Researcher: The target is the toxin HicA: MKAAALLVRIRTKRQNVRFSDFVALIQALGFARDRQRGSHVAYHHACGAVLNIQNAGGEAKPYQIIQLLHVVDACGLKLK

The starting binder is a nanobody, numbered sequentially along its chain: EVQLVESGGGLVQAGGSLRLSCVASGINANIIFTAWYRQPPGNERDWVATIYRGETFYADSVKGRFTVSRDNAKNTLYLQMNSLEPEDTATYYCWDNLKNIWGQGTLVTVSS

A model of the two together, with the target as the first chain:
Amino acid sequence: MKAAALLVRIRTKRQNVRFSDFVALIQALGFARDRQRGSHVAYHHACGAVLNIQNAGGEAKPYQIIQLLHVVDACGLKLK
Amino acid sequence: EVQLVESGGGLVQAGGSLRLSCVASGINANIIFTAWYRQPPGNERDWVATIYRGETFYADSVKGRFTVSRDNAKNTLYLQMNSLEPEDTATYYCWDNLKNIWGQGTLVTVSS
């Protein structure tokens, strides 16, 4: 799914989001991978925000998607 | 800057209840808290619960036993923990991912 379409979808439908699509979206929004500790990976943004995400059987968990939406709204993130 | 301070931890017997609080204070303390995490002894920090715009989300291990809530007037995040089990023993942290701020944590010990 293209990043722009996924960004719209996750406002209302946070189930069945492929982890690879979610990672592509957060990178398109300007997040950079920081480190991995066990199953968790931190991504940081120049606005100061962090996402702590985990691949759950190939899917993104709804609470991780909410972490992203919080930052999008608060920092005014846009797709480049 | 902004500080997050957790409180309400302690020693409780299995089956008991505790309520944790996380208060934001300091200059520009109007940030929004969204999550509780916990770190069991010798383990990595794990997600517990999130509240955002009235929606609540819980880790499977705590569903039905824990309730996250917010008091915007007091700039406070709460975690009501019921039916506590020894596996709930951990240091509990609140986290604001927008500013990447963690509290110092409050220890919860559940004895059998």

Where do they meet?

Modeller: On a site made largely of the target's helical residues from Pro62 to Ala74 and its strand from Gly48 to Asn52, with Arg11 and Arg14 also nearby. All structures and binding outcomes here are predictions, untested by experiment.

The nanobody's CDR2 lies against the helical part, reaching the target's Pro62, Ile66, His70 and Asp73, and also pairs with Arg14. CDR3 follows the strand, making backbone hydrogen bonds to the target's Ala49 and Val50. From the framework, the binder's Tyr37 hydrogen-bonds to Gln67 and its Trp47 rests on Tyr63. Each trial is compared with the baseline, the best design so far.

Researcher: What does L98Y do, in CDR3?

Modeller: Predicted binding is weaker. The binder's Leu98 touches the target's Ala74 while its backbone pairs with Ala49. The tyrosine variant has no reliable pose, so its contacts are unknown, but a long, rigid ring may be too much for this spot.

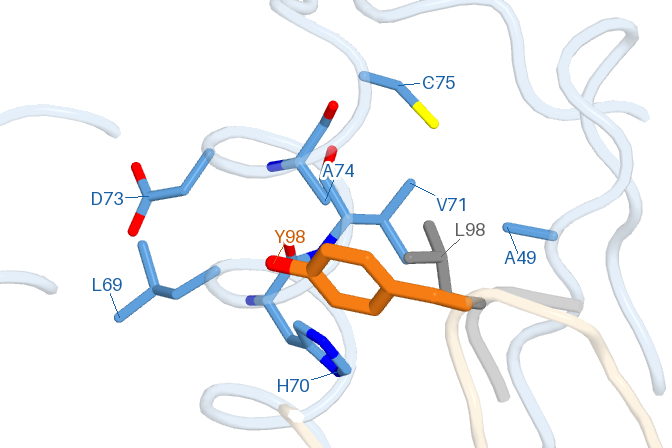
L98Y overlaid on the baseline pose near Ala49, Val71 and Ala74, with the old side chain gray, the new one orange and target residues blue. Dashes in these pictures mark polar contacts in a single prediction; a bond that most other predictions lack is treated as absent in the text.

Researcher: And Y52Q/R53S/F57K, all in CDR2?

Modeller: Computed binding drops sharply, with no dependable pose. In the baseline, the binder's Tyr52 lies against Ile66 and His70 and hydrogen-bonds to Asp73, its Arg53 forms a salt bridge with Asp73, and its Phe57 covers Pro62 and Ile66. Replacing both rings with flexible polar chains plausibly uncovers a hydrophobic patch, though the substitutions cannot be judged separately.

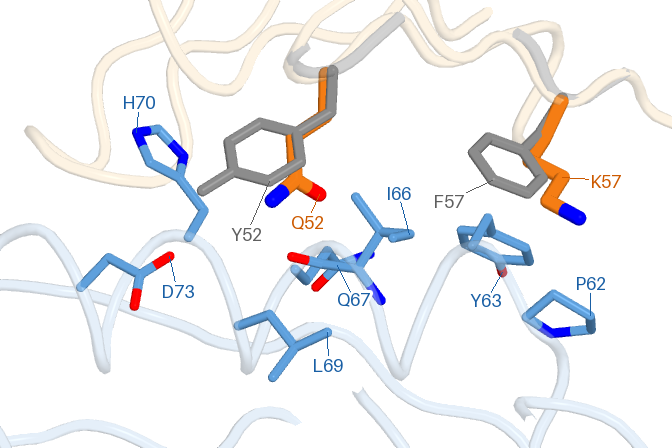
Y52Q/F57K overlaid on the baseline pose, with the target's Pro62, Ile66, His70 and Asp73.

Researcher: What about Y52T alone?

Modeller: Predicted binding is much weaker, and the complex cannot be placed with confidence. Threonine keeps a hydroxyl but is far shorter than tyrosine. It probably cannot both cover the target's Ile66 and His70 and reach Asp73.

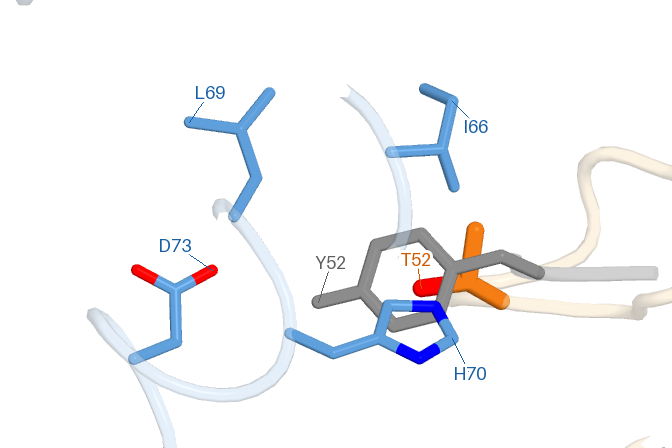
Y52T beside the target's Ile66, Leu69, His70 and Asp73.

Researcher: How does F57E/N97G/L98F fare?

Modeller: Computed binding goes down, and the pose is uncertain. The binder's Asn97 normally pairs backbones with Val50, and also hydrogen-bonds to His70 and the backbones of Val50 and Gln67. Glycine has no side chain to contribute to that network. Meanwhile, glutamate puts a charge where Phe57 meets nonpolar surface, and position 98 again gets a ring. Any of these could be responsible.

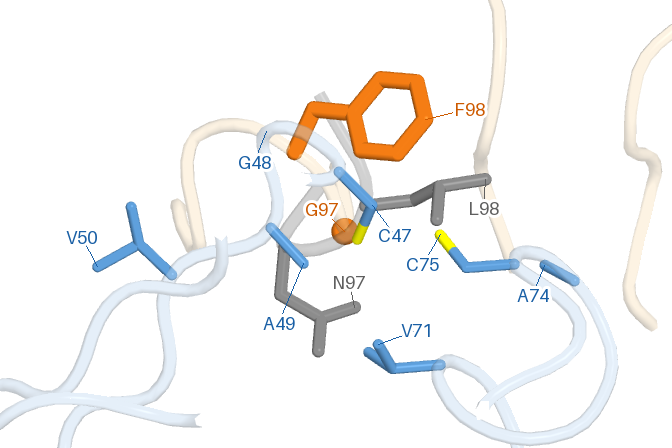
N97G/L98F with the target's Ala49, Val50, Val71 and Ala74.

Researcher: What happens with Y52D/R53F/N97S?

Modeller: The result is far weaker predicted binding, without a trustworthy pose. Aspartate at 52 would bring a negative charge toward the target's Asp73 just as the binder loses Arg53, its positive partner. Serine may also be too short for Asn97's hydrogen bonds. Their individual costs are unknown.

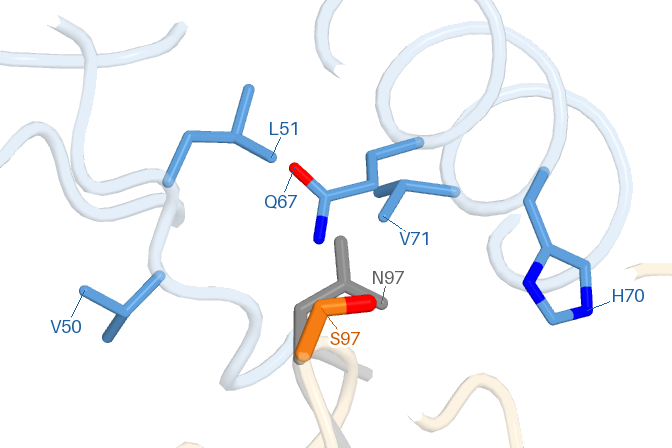
N97S among the target's Val50, Leu51, Gln67 and His70.

Researcher: And T34H/L98I/N100F?

Modeller: Computed binding falls a long way. The binder's Thr34, in CDR1, has no steady contact with the target, while Leu98 touches Ala74 and Asn100 touches Val50. The rings introduced at 34 and 100 might crowd their surroundings, but with no credible pose the loss cannot be assigned to any one substitution.

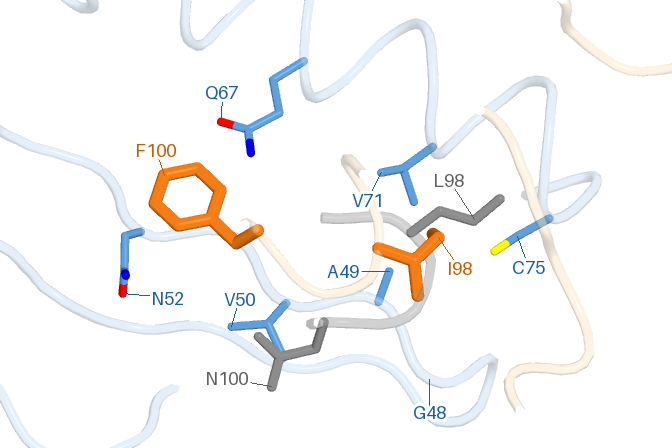
L98I/N100F near the target's Ala49, Val50, Asn52 and Val71.

Researcher: What does Y52T/L98V/N100R give?

Modeller: Much weaker predicted binding, again with an unresolved pose. Y52T does comparable damage alone, so losing the tyrosine could explain it. That tells us little about valine near the target's Ala74 or arginine near Val50.

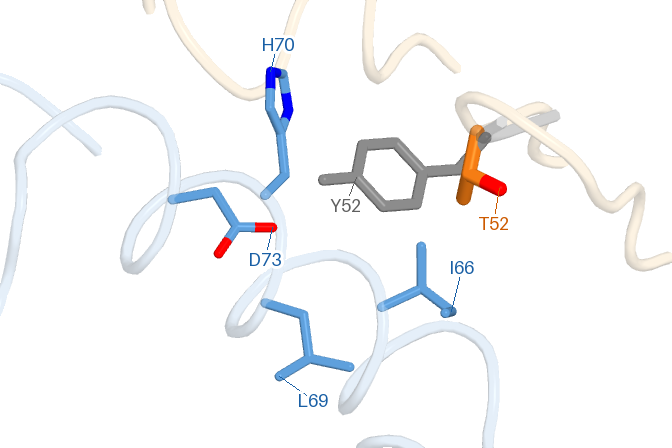
Y52T overlaid on the baseline pose, with the target's Ile66, His70 and Asp73.

Researcher: Suppose the substitution is Y52R.

Modeller: Computed binding goes down steeply, and no convincing pose emerges. Arginine could in principle pair with the target's Asp73, but it lacks tyrosine's aromatic ring for Ile66 and His70, and adds positive charge beside the binder's Arg53. Length and hydrogen bonding alone seem insufficient here.

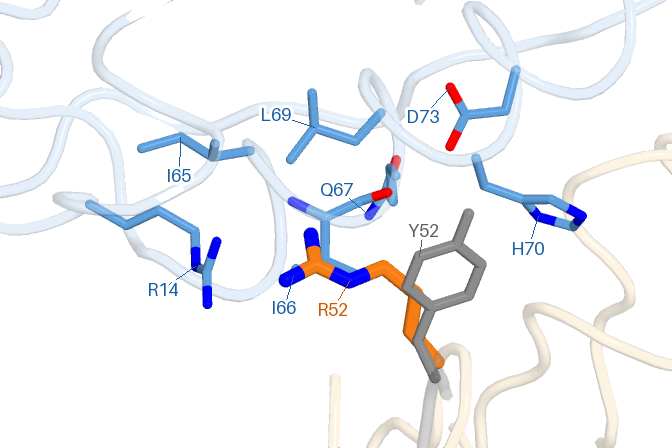
Y52R overlaid on the baseline pose near the target's Arg14, Ile66, His70 and Asp73.

Researcher: What about L98I by itself?

Modeller: Predicted binding is stronger, and this becomes the baseline. The binder's Ile98 keeps the backbone bond to Ala49 and the contact with Ala74, and now also nestles against His70 and Val71, although Asn97 stops packing against Gln67. Isoleucine branches closer to the backbone than leucine, which appears to place its nonpolar bulk better. This also points to T34H, N100F or the combination as the trouble in the earlier trial containing L98I.

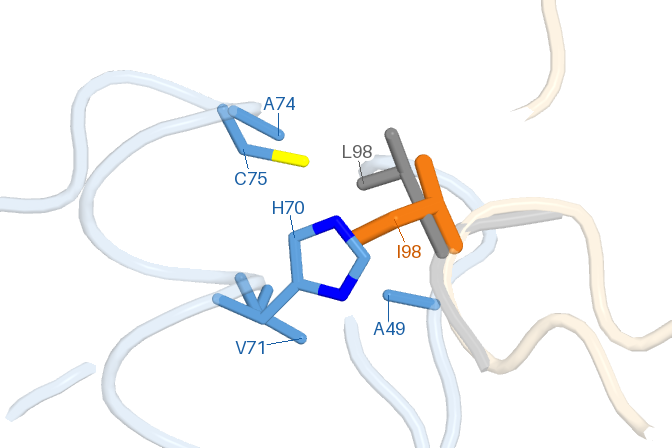
L98I with the target's Ala49, His70, Val71 and Ala74.

Researcher: From there, what does I98N do?

Modeller: Computed binding goes down heavily, leaving the pose in doubt. Asparagine is similar in size but polar. Against the target's Val71 and Ala74, its amide would probably give up water without finding good hydrogen-bond partners.

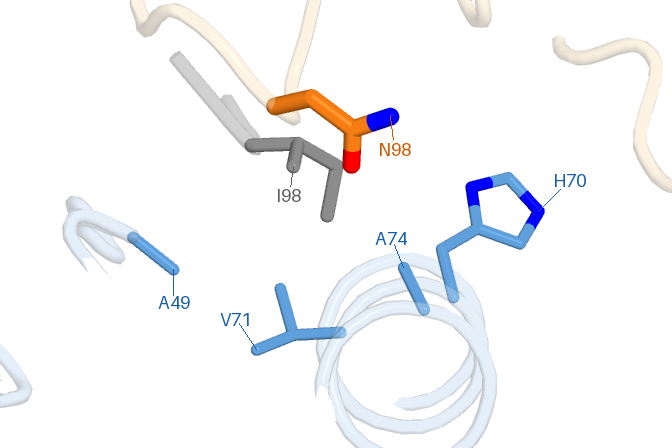
I98N beside the target's Ala49, His70, Val71 and Ala74.

Researcher: And E55F, in CDR2?

Modeller: Predicted binding is far weaker, with no secure pose. The binder's Glu55 forms a salt bridge with the target's Arg14, which phenylalanine cannot replace. The charge pair likely helps position this loop.

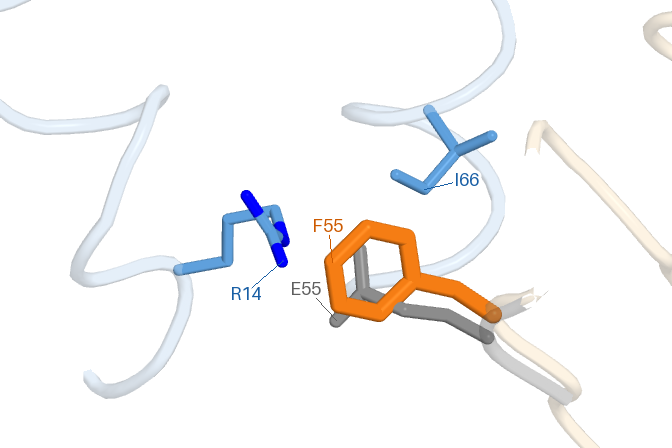
E55F overlaid on the baseline pose, with the target's Arg14 and Ile66.

Researcher: How about I32P, in CDR1?

Modeller: Computed binding goes up, and the proline is carried forward. In the baseline, the binder's Ile32 leans on the target's His70. Pro32 keeps that contact and adds a hydrogen bond from its backbone to His70. Proline restricts the backbone, so it may hold the loop in a shape suited to that bond.

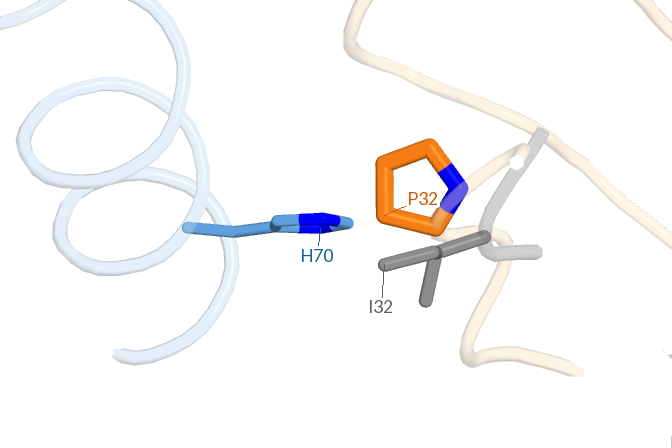
I32P next to the target's His70.

Researcher: What comes of P32A/R53Y/I98V?

Modeller: Predicted binding is much stronger, and all three substitutions enter the baseline. Yet the altered residues gain no contacts. The binder's Ala32 only grazes His70, Tyr53 gives up the salt bridge and merely brushes Asp73, and Val98 keeps the same partners as isoleucine.

The gains appear in neighbours. The binder's Phe33 now sits against His70 and Ala74, and Tyr52 gains a hydrogen bond to Arg11, while Trp95 loses touch with Gln67. Removing Arg53 may relieve repulsion from the target's Arg11, and alanine may let Phe33 settle in, but no trial separates these effects.

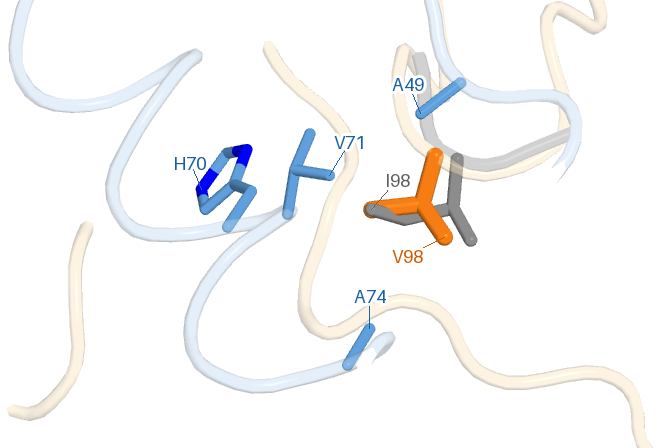
I98V with the target's Ala49, His70, Val71 and Ala74.

Researcher: What if the next substitution is F33W?

Modeller: Computed binding takes a large step down. The binder's Trp33 still meets His70 but loses the contact phenylalanine has with Ala74. The larger ring system presumably cannot sit the same way against the helix.

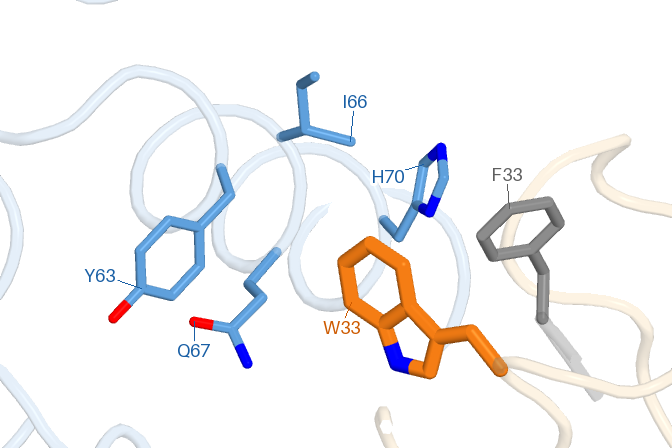
F33W with the baseline binder overlaid on the new pose, near the target's Tyr63, Ile66, Gln67 and His70.

Researcher: And V98F?

Modeller: Predicted binding weakens greatly. The binder's Phe98 keeps the backbone bond to Ala49, but its ring touches Cys75 instead of His70, Val71 and Ala74. It seems too large for the niche that valine fills, in keeping with the earlier tyrosine result.

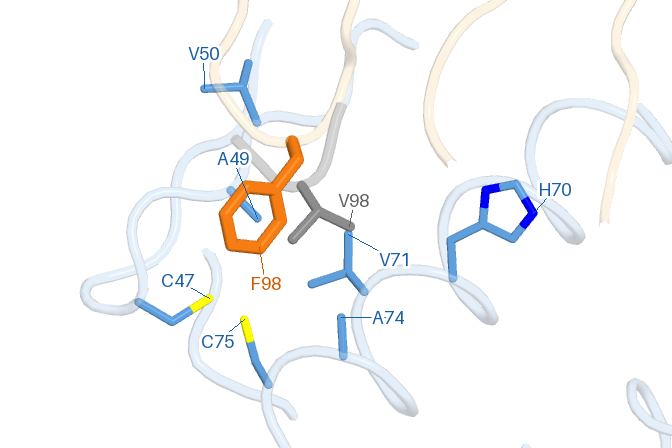
V98F among the target's Ala49, His70, Val71, Ala74 and Cys75.

Researcher: What does N97L do?

Modeller: Computed binding is far lower, and the pose becomes unreliable. Leucine resembles asparagine in shape, but its side chain cannot hydrogen-bond. That suggests the binder needs the amide's polar links in the network joining the target's Val50, Gln67 and His70.

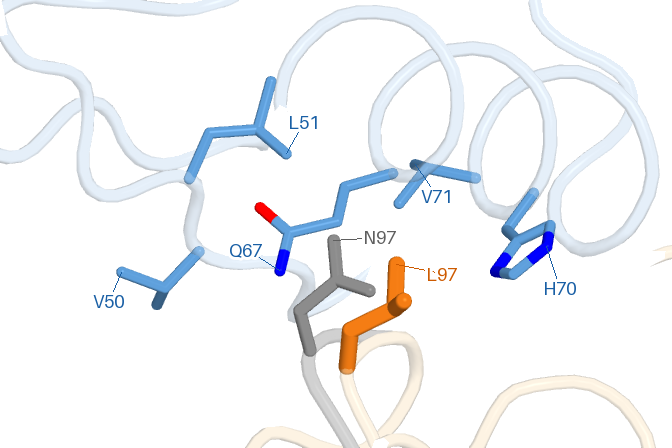
N97L beside the target's Val50, Leu51, Gln67 and His70.

Researcher: And F57I?

Modeller: Predicted binding is about the same, so the baseline keeps Phe57. The binder's Ile57 still covers Pro62 and Ile66, and also touches Tyr63. This patch apparently accepts an aliphatic side chain as readily as an aromatic one.

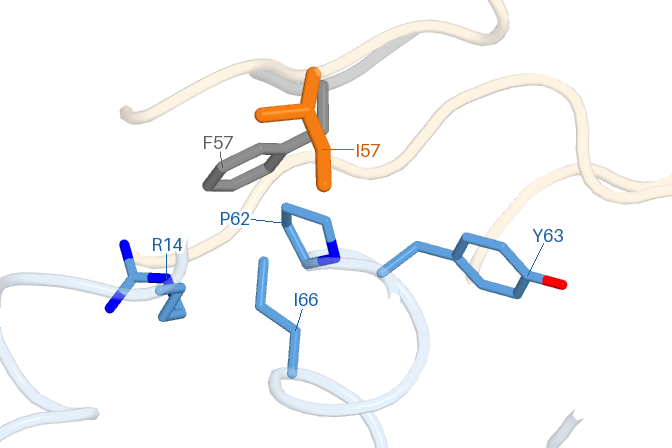
F57I with the target's Arg14, Pro62, Tyr63 and Ile66.

Researcher: Which design is best overall?

Modeller: The one carrying I32A/R53Y/L98V relative to the start. Its predicted binding is much stronger than the starting nanobody's, and its interface is modelled with confidence. Its sequence is: EVQLVESGGGLVQAGGSLRLSCVASGINANIAFTAWYRQPPGNERDWVATIYYGETFYADSVKGRFTVSRDNAKNTLYLQMNSLEPEDTATYYCWDNVKNIWGQGTLVTVSS

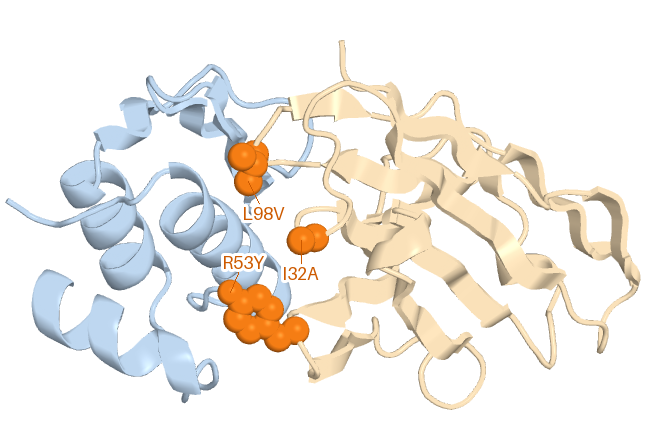
The final complex, with the target pale blue, the binder pale orange and side chains that differ from the start as orange spheres.

Researcher: So what does this target want from a binder?

Modeller: The predictions favor close nonpolar packing around the target's His70, supported by well-placed polar bonds. On the binder, that means tyrosine at 52, covering Ile66, Leu69 and His70 while hydrogen-bonding to Arg11 and Asp73, and phenylalanine at 33, against His70 and Ala74. Position 98 suits a compact, beta-branched hydrophobic residue, isoleucine or valine, and position 57 takes phenylalanine or isoleucine. Asn97 links the target's strand and helix, and Glu55 pairs with Arg14.

Alanine at 32 and tyrosine at 53 are supported only as part of a combination. The binder's Tyr37, Glu44, Trp47, Thr50 and Trp95 also contact the target, but no trial varies them.

The predictions argue against an aromatic ring or a polar amide at 98, tryptophan at 33, threonine or arginine at 52, and hydrophobic replacements for Glu55 or Asn97.